# Shaping a minibinder against a Streptomyces SRPBCC protein

The starting design is an 80-residue minibinder that rests its third and fourth helices against an SRPBCC family protein from an unclassified Streptomyces.

Target sequence, possibly a single domain: MPDFEFSTHIDAPIERAWSVVSDIGGWPELTPSIDSVESLDTDSVLVGNRFSIKQPKLRQAVWTVTEIREGHSFTWESKSGGITTRGVHALTEENGGVKLTLSVHQSGVLAGIVGVLAGSTTRRYLSLEGNGIKKHSEQAAS

Starting binder: KKLKKQIEELYDLFENGADFESIFEKMYSILEEPDSKKYKKAFRMLYKAYKSGKGGISDDDIIDLMYQMLILMAFDYFNN

In silico complex, binder last:
Amino acid sequence: MPDFEFSTHIDAPIERAWSVVSDIGGWPELTPSIDSVESLDTDSVLVGNRFSIKQPKLRQAVWTVTEIREGHSFTWESKSGGITTRGVHALTEENGGVKLTLSVHQSGVLAGIVGVLAGSTTRRYLSLEGNGIKKHSEQAAS
Amino acid sequence: KKLKKQIEELYDLFENGADFESIFEKMYSILEEPDSKKYKKAFRMLYKAYKSGKGGISDDDIIDLMYQMLILMAFDYFNN
Repeated sequence: MPDFEFSTHIDAPIERAWSVVSDIGGWPELTPSIDSVESLDTDSVLVGNRFSIKQPKLRQAVWTVTEIREGHSFTWESKSGGITTRGVHALTEENGGVKLTLSVHQSGVLAGIVGVLAGSTTRRYLSLEGNGIKKHSEQAAS
Repeated sequence: KKLKKQIEELYDLFENGADFESIFEKMYSILEEPDSKKYKKAFRMLYKAYKSGKGGISDDDIIDLMYQMLILMAFDYFNN
């Protein structure tokens, strides 16, 4: 069960939405919640590939892809301060388009502290990212 | 201005590898500000975890979280 979740409907084909979601290097252009992305291995969303991501108010974090369902979802993890943060980007087909779901789960002995410090920021950043993905997916629709 | 200097001094403690008691003491003095409720709560949780000695928690884990807290405090006090 995730600690934080944001969902929205995207009026675009799933393939188009996936092309936006999976282009991690392009995310700084679509959301103010991400300052920069650096690919540490390759630019692709592949198991084991790592991305260094800087967000406002937060320390730079390295995210490692741990699971992928090509065209549908990927899962990645970042570890810092005894806390493992797991993020999921998932697309599912629904009436008239796709549902984008962004979720975050934090585990580890100190995970409760992050909720106190940055819970509202995390929730806000998920909505900014999800809405940015929606907007860009729909802007490219013919 | 005085709070900015205190935050800079806390940053220097982290960079110079000061012991936990010195860092906790300095953070506690900074958290006397009225609008620091969430930071006081997080600070108490961190200190309790440190004193409990529960397995799997390294000193580096605690330091990393204290540093993230410092970044958030600096943002709230200087950019809000």

Binder helix 3 lies against the target's helical Ile113, Val116 and Leu117. Helix 4 also reaches that patch, and runs along target loops at Lys57 to Arg59 and Gly81 to Gly82. All structures and binding outcomes here come from computation, not measurement. Each candidate is made from, and compared with, the best design so far, called the parent sequence.

## Threonine in place of Ile57, methionine in place of Gln68, leucine in place of Phe75

Binder Ile57 touches target Val109 and Leu110, Gln68 hydrogen-bonds to the backbone of target Lys57 and Arg59, and Phe75 meets that lysine. What happens when all three change?

Result: A large predicted loss, with no reliable placement on the target. Methionine cannot reproduce glutamine's hydrogen bonds, but any of the mutations could be responsible.

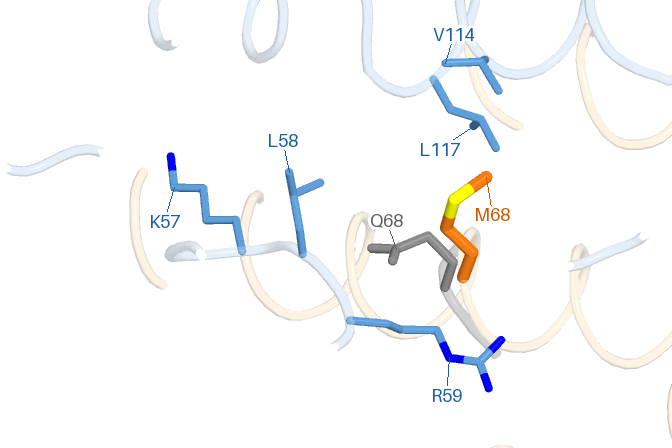
Methionine (orange) in place of Gln68 (gray), with target residues including Lys57, Leu58 and Arg59 in blue. In every panel, a dashed line is a polar contact in that particular model; the discussion ignores those that don't recur across predictions.

## Valine in place of Ile71

Ile71 rests against target Lys57 and Arg59. Does one carbon fewer matter?

Result: Predicted binding is essentially unchanged, and the parent stays. Valine only grazes Lys57, and binder Gln68 loses its hydrogen bond there, while binder Leu46 picks up target Leu110.

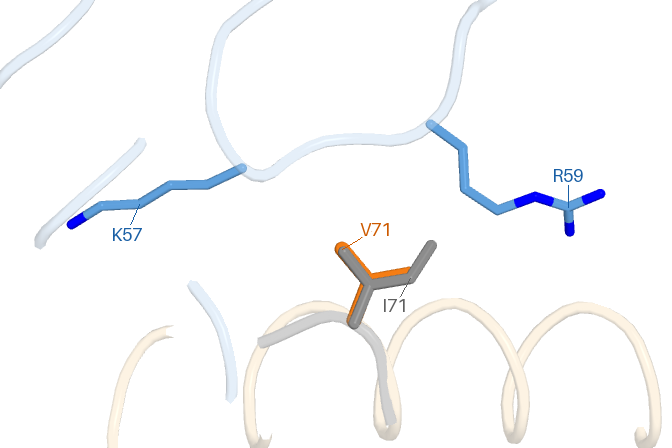
Valine in place of Ile71, beside target Lys57 and Arg59.

## Leucine in place of Lys38

Lys38 just brushes target Val116 and Leu117. How does a nonpolar side chain fare here?

Result: The model sees no real difference, so lysine stays. Leucine settles against Val116, while binder Asp61 loses packing with target Gly82, perhaps offsetting it.

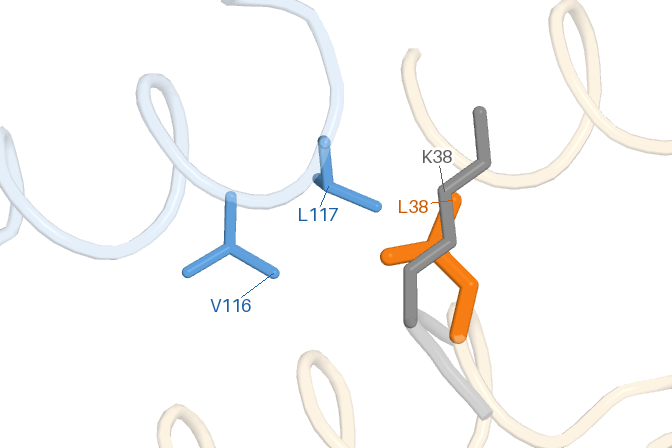
Leucine in place of Lys38, near target Val116 and Leu117.

## Glycine in place of Met45, threonine in place of Leu72, leucine in place of Phe75

Met45 covers target Gly112, Ile113 and Val116, Leu72 touches target Lys57 and Leu117, and Phe75 also meets Lys57. What do smaller residues do?

Result: This candidate is far less likely to bind, by the model, and has no dependable pose. Lost nonpolar surface is a plausible cause, and glycine may also loosen helix 3.

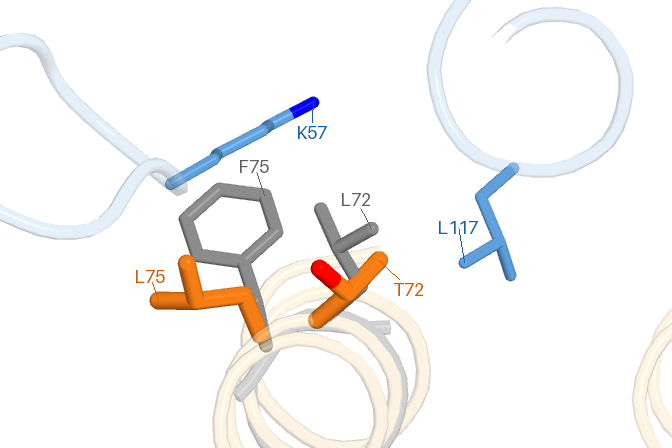
Threonine in place of Leu72 and leucine in place of Phe75, overlaid on the earlier pose near target Lys57 and Leu117.

## Tyrosine in place of Asp61

Asp61 sits against target Gly81 and Gly82, hydrogen-bonding to the latter's backbone. What does an aromatic ring do there?

Result: The mutation is predicted to diminish binding sharply, leaving the pose uncertain. The ring may crowd the loop and forfeit the hydrogen bond.

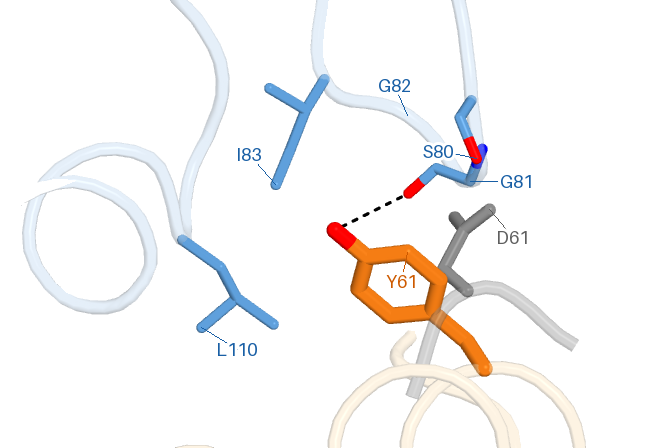
Tyrosine in place of Asp61, by target Ser80, Gly81 and Gly82.

## Methionine in place of Lys38

Lys38 still only skims target Val116 and Leu117. How does a flexible, uncharged chain compare?

Result: It is computed to be unfavorable, and no trustworthy pose emerges. Since leucine is tolerated, the contacts offer no explanation.

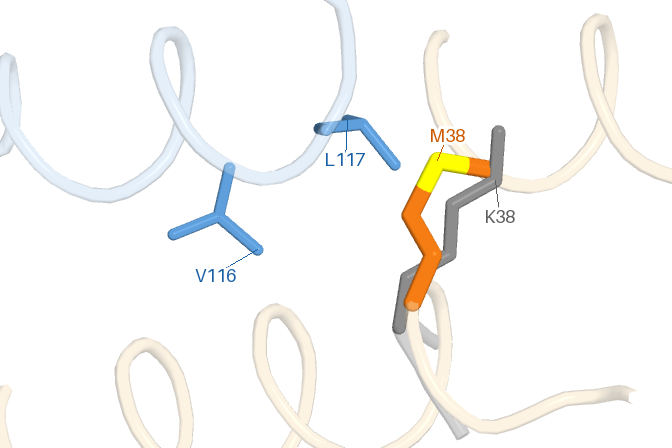
Methionine in place of Lys38, near target Val116 and Leu117.

## Phenylalanine in place of Tyr67

Tyr67 leans on target Arg59. Does its hydroxyl count?

Result: The change is computed to be neutral and is not kept. Phenylalanine holds the same contact, suggesting the hydroxyl adds little.

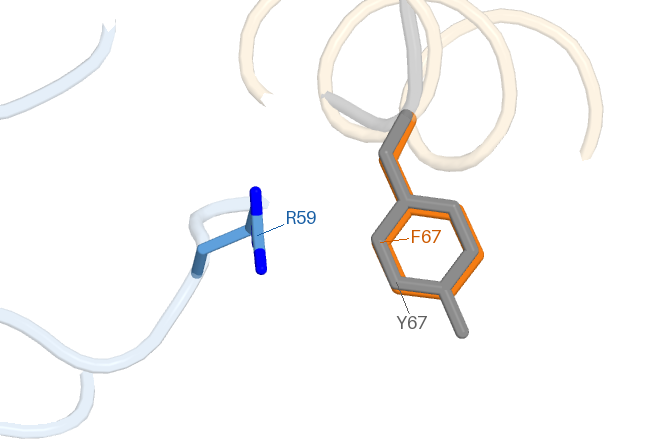
Phenylalanine in place of Tyr67, beside target Arg59.

## Methionine in place of Leu72

Leu72 touches both target Lys57 and Leu117. What follows from a longer, unbranched chain?

Result: A predicted gain, and this becomes the parent sequence. Methionine keeps both contacts and reaches target Ala118. Binder Phe75 now meets target Pro56, and binder Asp76 forms a salt bridge with Lys57, although binder Lys38 also comes near that positive charge. The flexible chain may let helix 4 seat more closely.

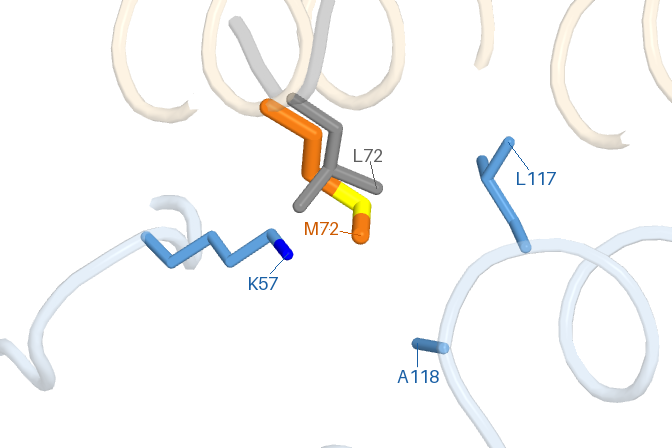
Methionine in place of Leu72, among target Lys57, Leu117 and Ala118.

## Arginine in place of Leu46

Leu46 lies against target Ile113. How does a charged residue fare there?

Result: Predicted binding falls steeply, and the model cannot place the binder reliably. Burying a charge against a hydrophobic patch is probably costly.

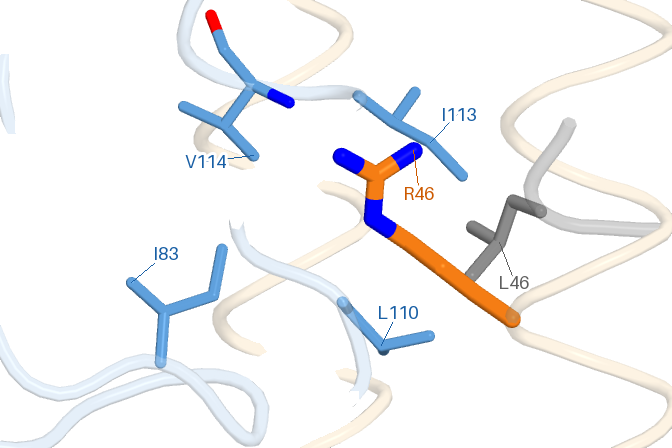
Arginine in place of Leu46, near target Leu110, Ile113 and Val114.

## Threonine in place of Ile71

In this parent, Ile71 contacts target Arg59. What does a small polar residue change?

Result: Predicted binding holds about level, and isoleucine stays. Threonine still touches Arg59, though binder Gln68 again loses its hydrogen bond to target Lys57. The position seems tolerant of smaller residues.

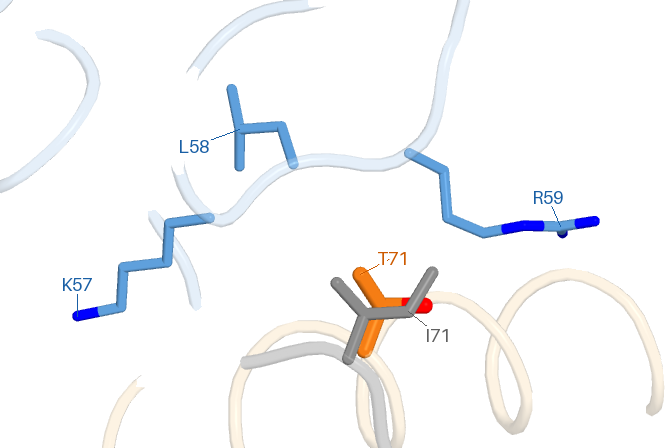
Threonine in place of Ile71, beside target Lys57, Leu58 and Arg59.

## Leucine in place of Lys38, with Met72 present

Lys38 now sits close to target Lys57. Does leucine behave as it did before?

Result: This time it is predicted to boost binding, and it is carried forward. Leucine again touches target Val116, but it now also removes a pairing of like charges, which may explain the difference. A mutation's worth can depend on its background.

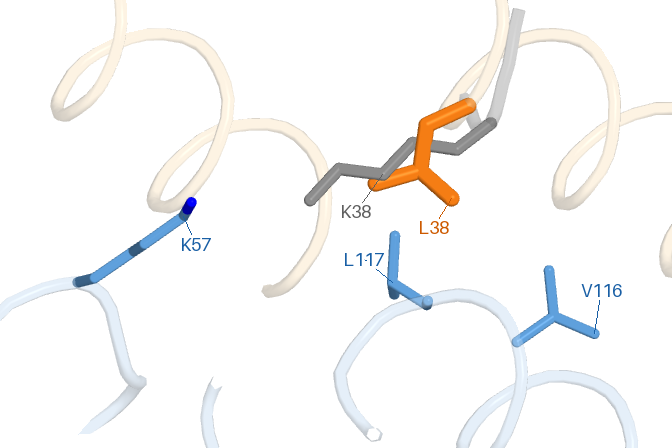
Leucine in place of Lys38, with target Lys57, Val116 and Leu117.

## Asparagine in place of Leu38, phenylalanine in place of Met45, arginine in place of Leu65

Leu38 touches target Val116, Leu65 touches target Ile113, and Met45 touches both. How does this combination fare?

Result: It is computed to be strongly unfavorable, with no credible pose. Arginine in nonpolar surroundings is a suspect, but lost leucine packing or crowding by phenylalanine could also contribute.

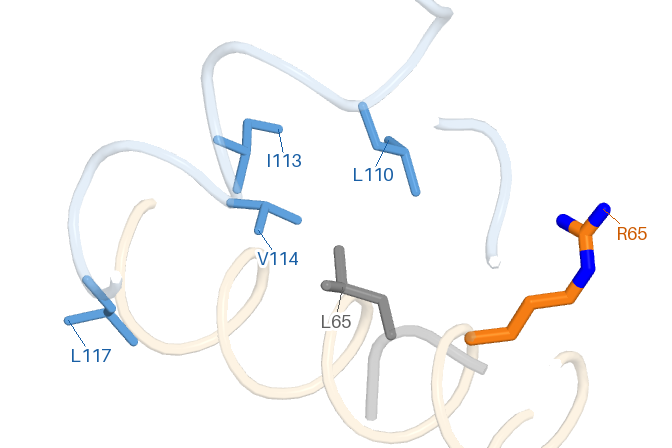
Arginine in place of Leu65, near target Leu110, Ile113, Val114 and Leu117.

## Glutamine in place of Phe75

Phe75 rests on target Pro56 and Lys57. What happens with an amide instead of a ring?

Result: The candidate is less likely to bind, by the model. Glutamine retains Lys57 but loses Pro56, which probably prefers a flat, nonpolar partner.

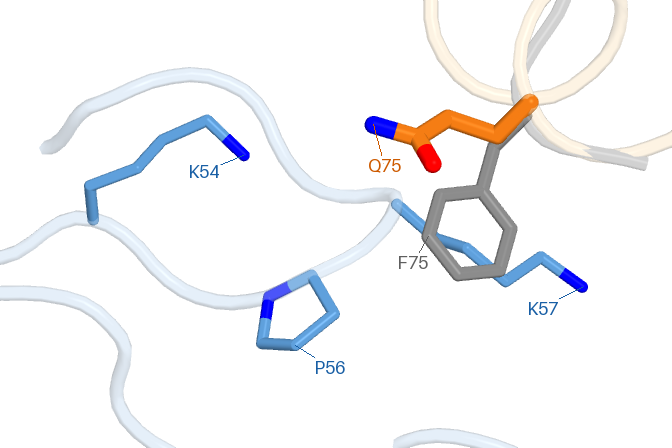
Glutamine in place of Phe75, near target Lys54, Pro56 and Lys57.

## Valine in place of Ala42, asparagine in place of Arg44, valine in place of Leu65

Ala42 touches target Leu117, Leu65 touches target Ile113, and Arg44 has no lasting target contact. What does this reshuffling do?

Result: The set is computed to be favorable, and all three mutations enter the parent sequence. Val42 spans target Val116 and Leu117, Val65 only grazes target Leu110, Val114 and Leu117, and Asn44 remains without a steady partner. Binder Gln68 gains Leu117 and binder Ile71 regains target Lys57, while binder Leu46 loses Leu110. Redistributed bulk may improve the fit, but no single mutation can be credited.

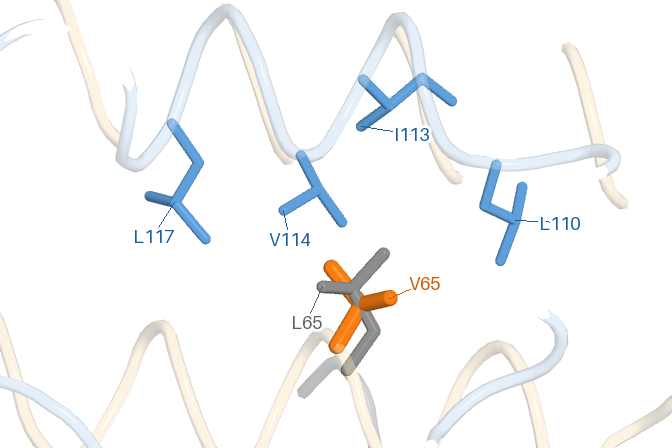
Valine in place of Leu65, near target Leu110, Ile113, Val114 and Leu117.

## Serine in place of Asp19, leucine in place of Tyr67, tyrosine in place of Phe75

Asp19 makes no steady target contact, Tyr67 meets target Arg59, and Phe75 covers target Pro56 and Lys57. What follows from changing them together?

Result: A predicted loss. Leu67 and Tyr75 keep those partners and Ser19 gains none, but binder Ile71 loses target Lys57 and Leu58. Packing along this loop may loosen, though the cause is not isolated.

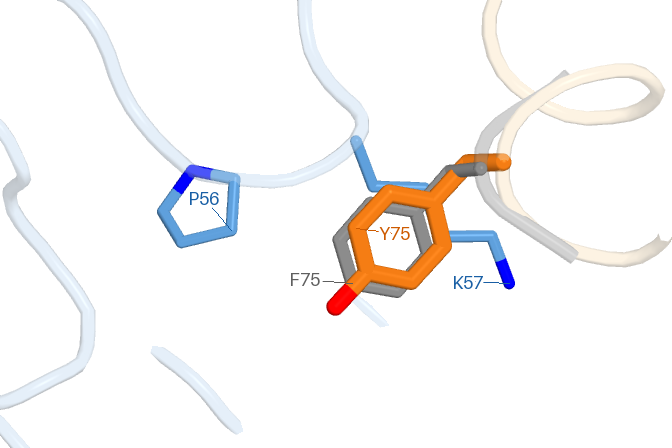
Tyrosine in place of Phe75, beside target Pro56 and Lys57.

## Alanine in place of Lys54, leucine in place of Tyr67, threonine in place of Ile71

Binder Lys54 has no regular target partner, Tyr67 meets target Arg59, and Ile71 spans target Lys57, Leu58 and Arg59. How do these replacements fare?

Result: Together they are predicted to diminish binding. Leu67 and Thr71 touch only Arg59, and Ala54 has no steady contact. Binder Met72 gains Leu58, while binder Leu46 loses target Ile113. Both candidates carrying Leu67 fall behind, hinting that an aromatic ring matters there, although leucine is never tested alone.

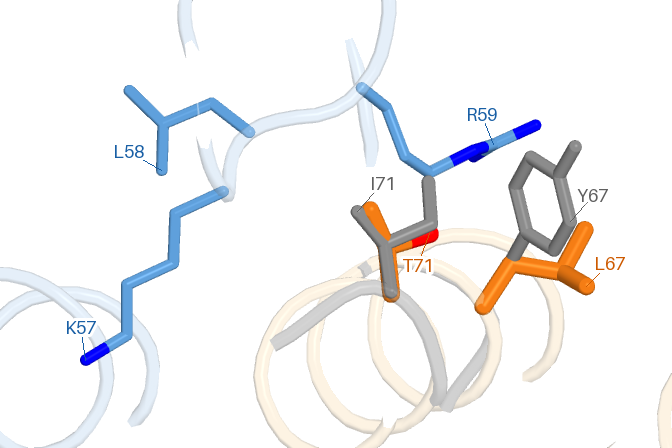
Threonine in place of Ile71 and leucine in place of Tyr67, beside target Lys57, Leu58 and Arg59.

## What this target wants

The best design carries Leu38, Val42, Asn44, Val65 and Met72. It is predicted to bind far better than the start, with a confidently modelled interface.

Final binder: KKLKKQIEELYDLFENGADFESIFEKMYSILEEPDSKLYKKVFNMLYKAYKSGKGGISDDDIIDVMYQMLIMMAFDYFNN

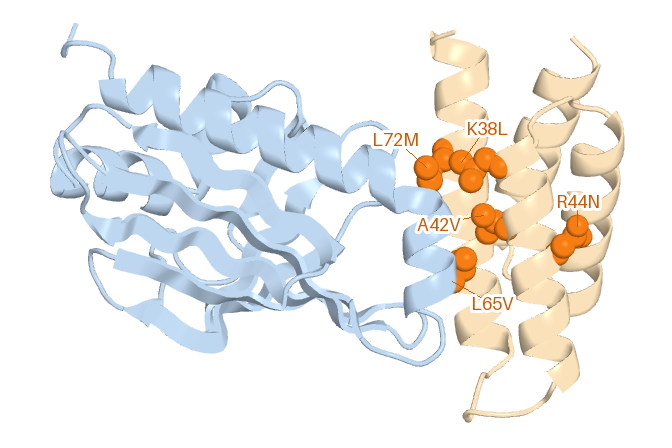
The final complex, with the target pale blue, the binder pale orange and side chains that differ from the start as orange spheres.

The predictions favor a nonpolar face against target Ile113, Val116 and Leu117, supplied by binder Leu38, Tyr39, Val42, Met45, Leu46 and Met69, with flexible Met72 reaching target Ala118. Binder Ile57 covers target Val109 and Leu110.

Along the target's loops, they favor retaining the binder's polar partners: Asp61 bonded to the Gly82 backbone, Gln68 to the backbone of Lys57 and Arg59, and Asp64 and Asp76 pairing with Arg59 and Lys57 respectively. Phenylalanine suits binder position 75, either tyrosine or phenylalanine suits 67, and 71 tolerates smaller residues in single mutations.

The predictions argue against arginine at binder position 46, a bulky ring at 61, glutamine at 75 and positive charge near target Lys57. Less certainly, because the evidence comes from combined mutations, they discourage charge at 65 and stripping nonpolar bulk from 45 and 72.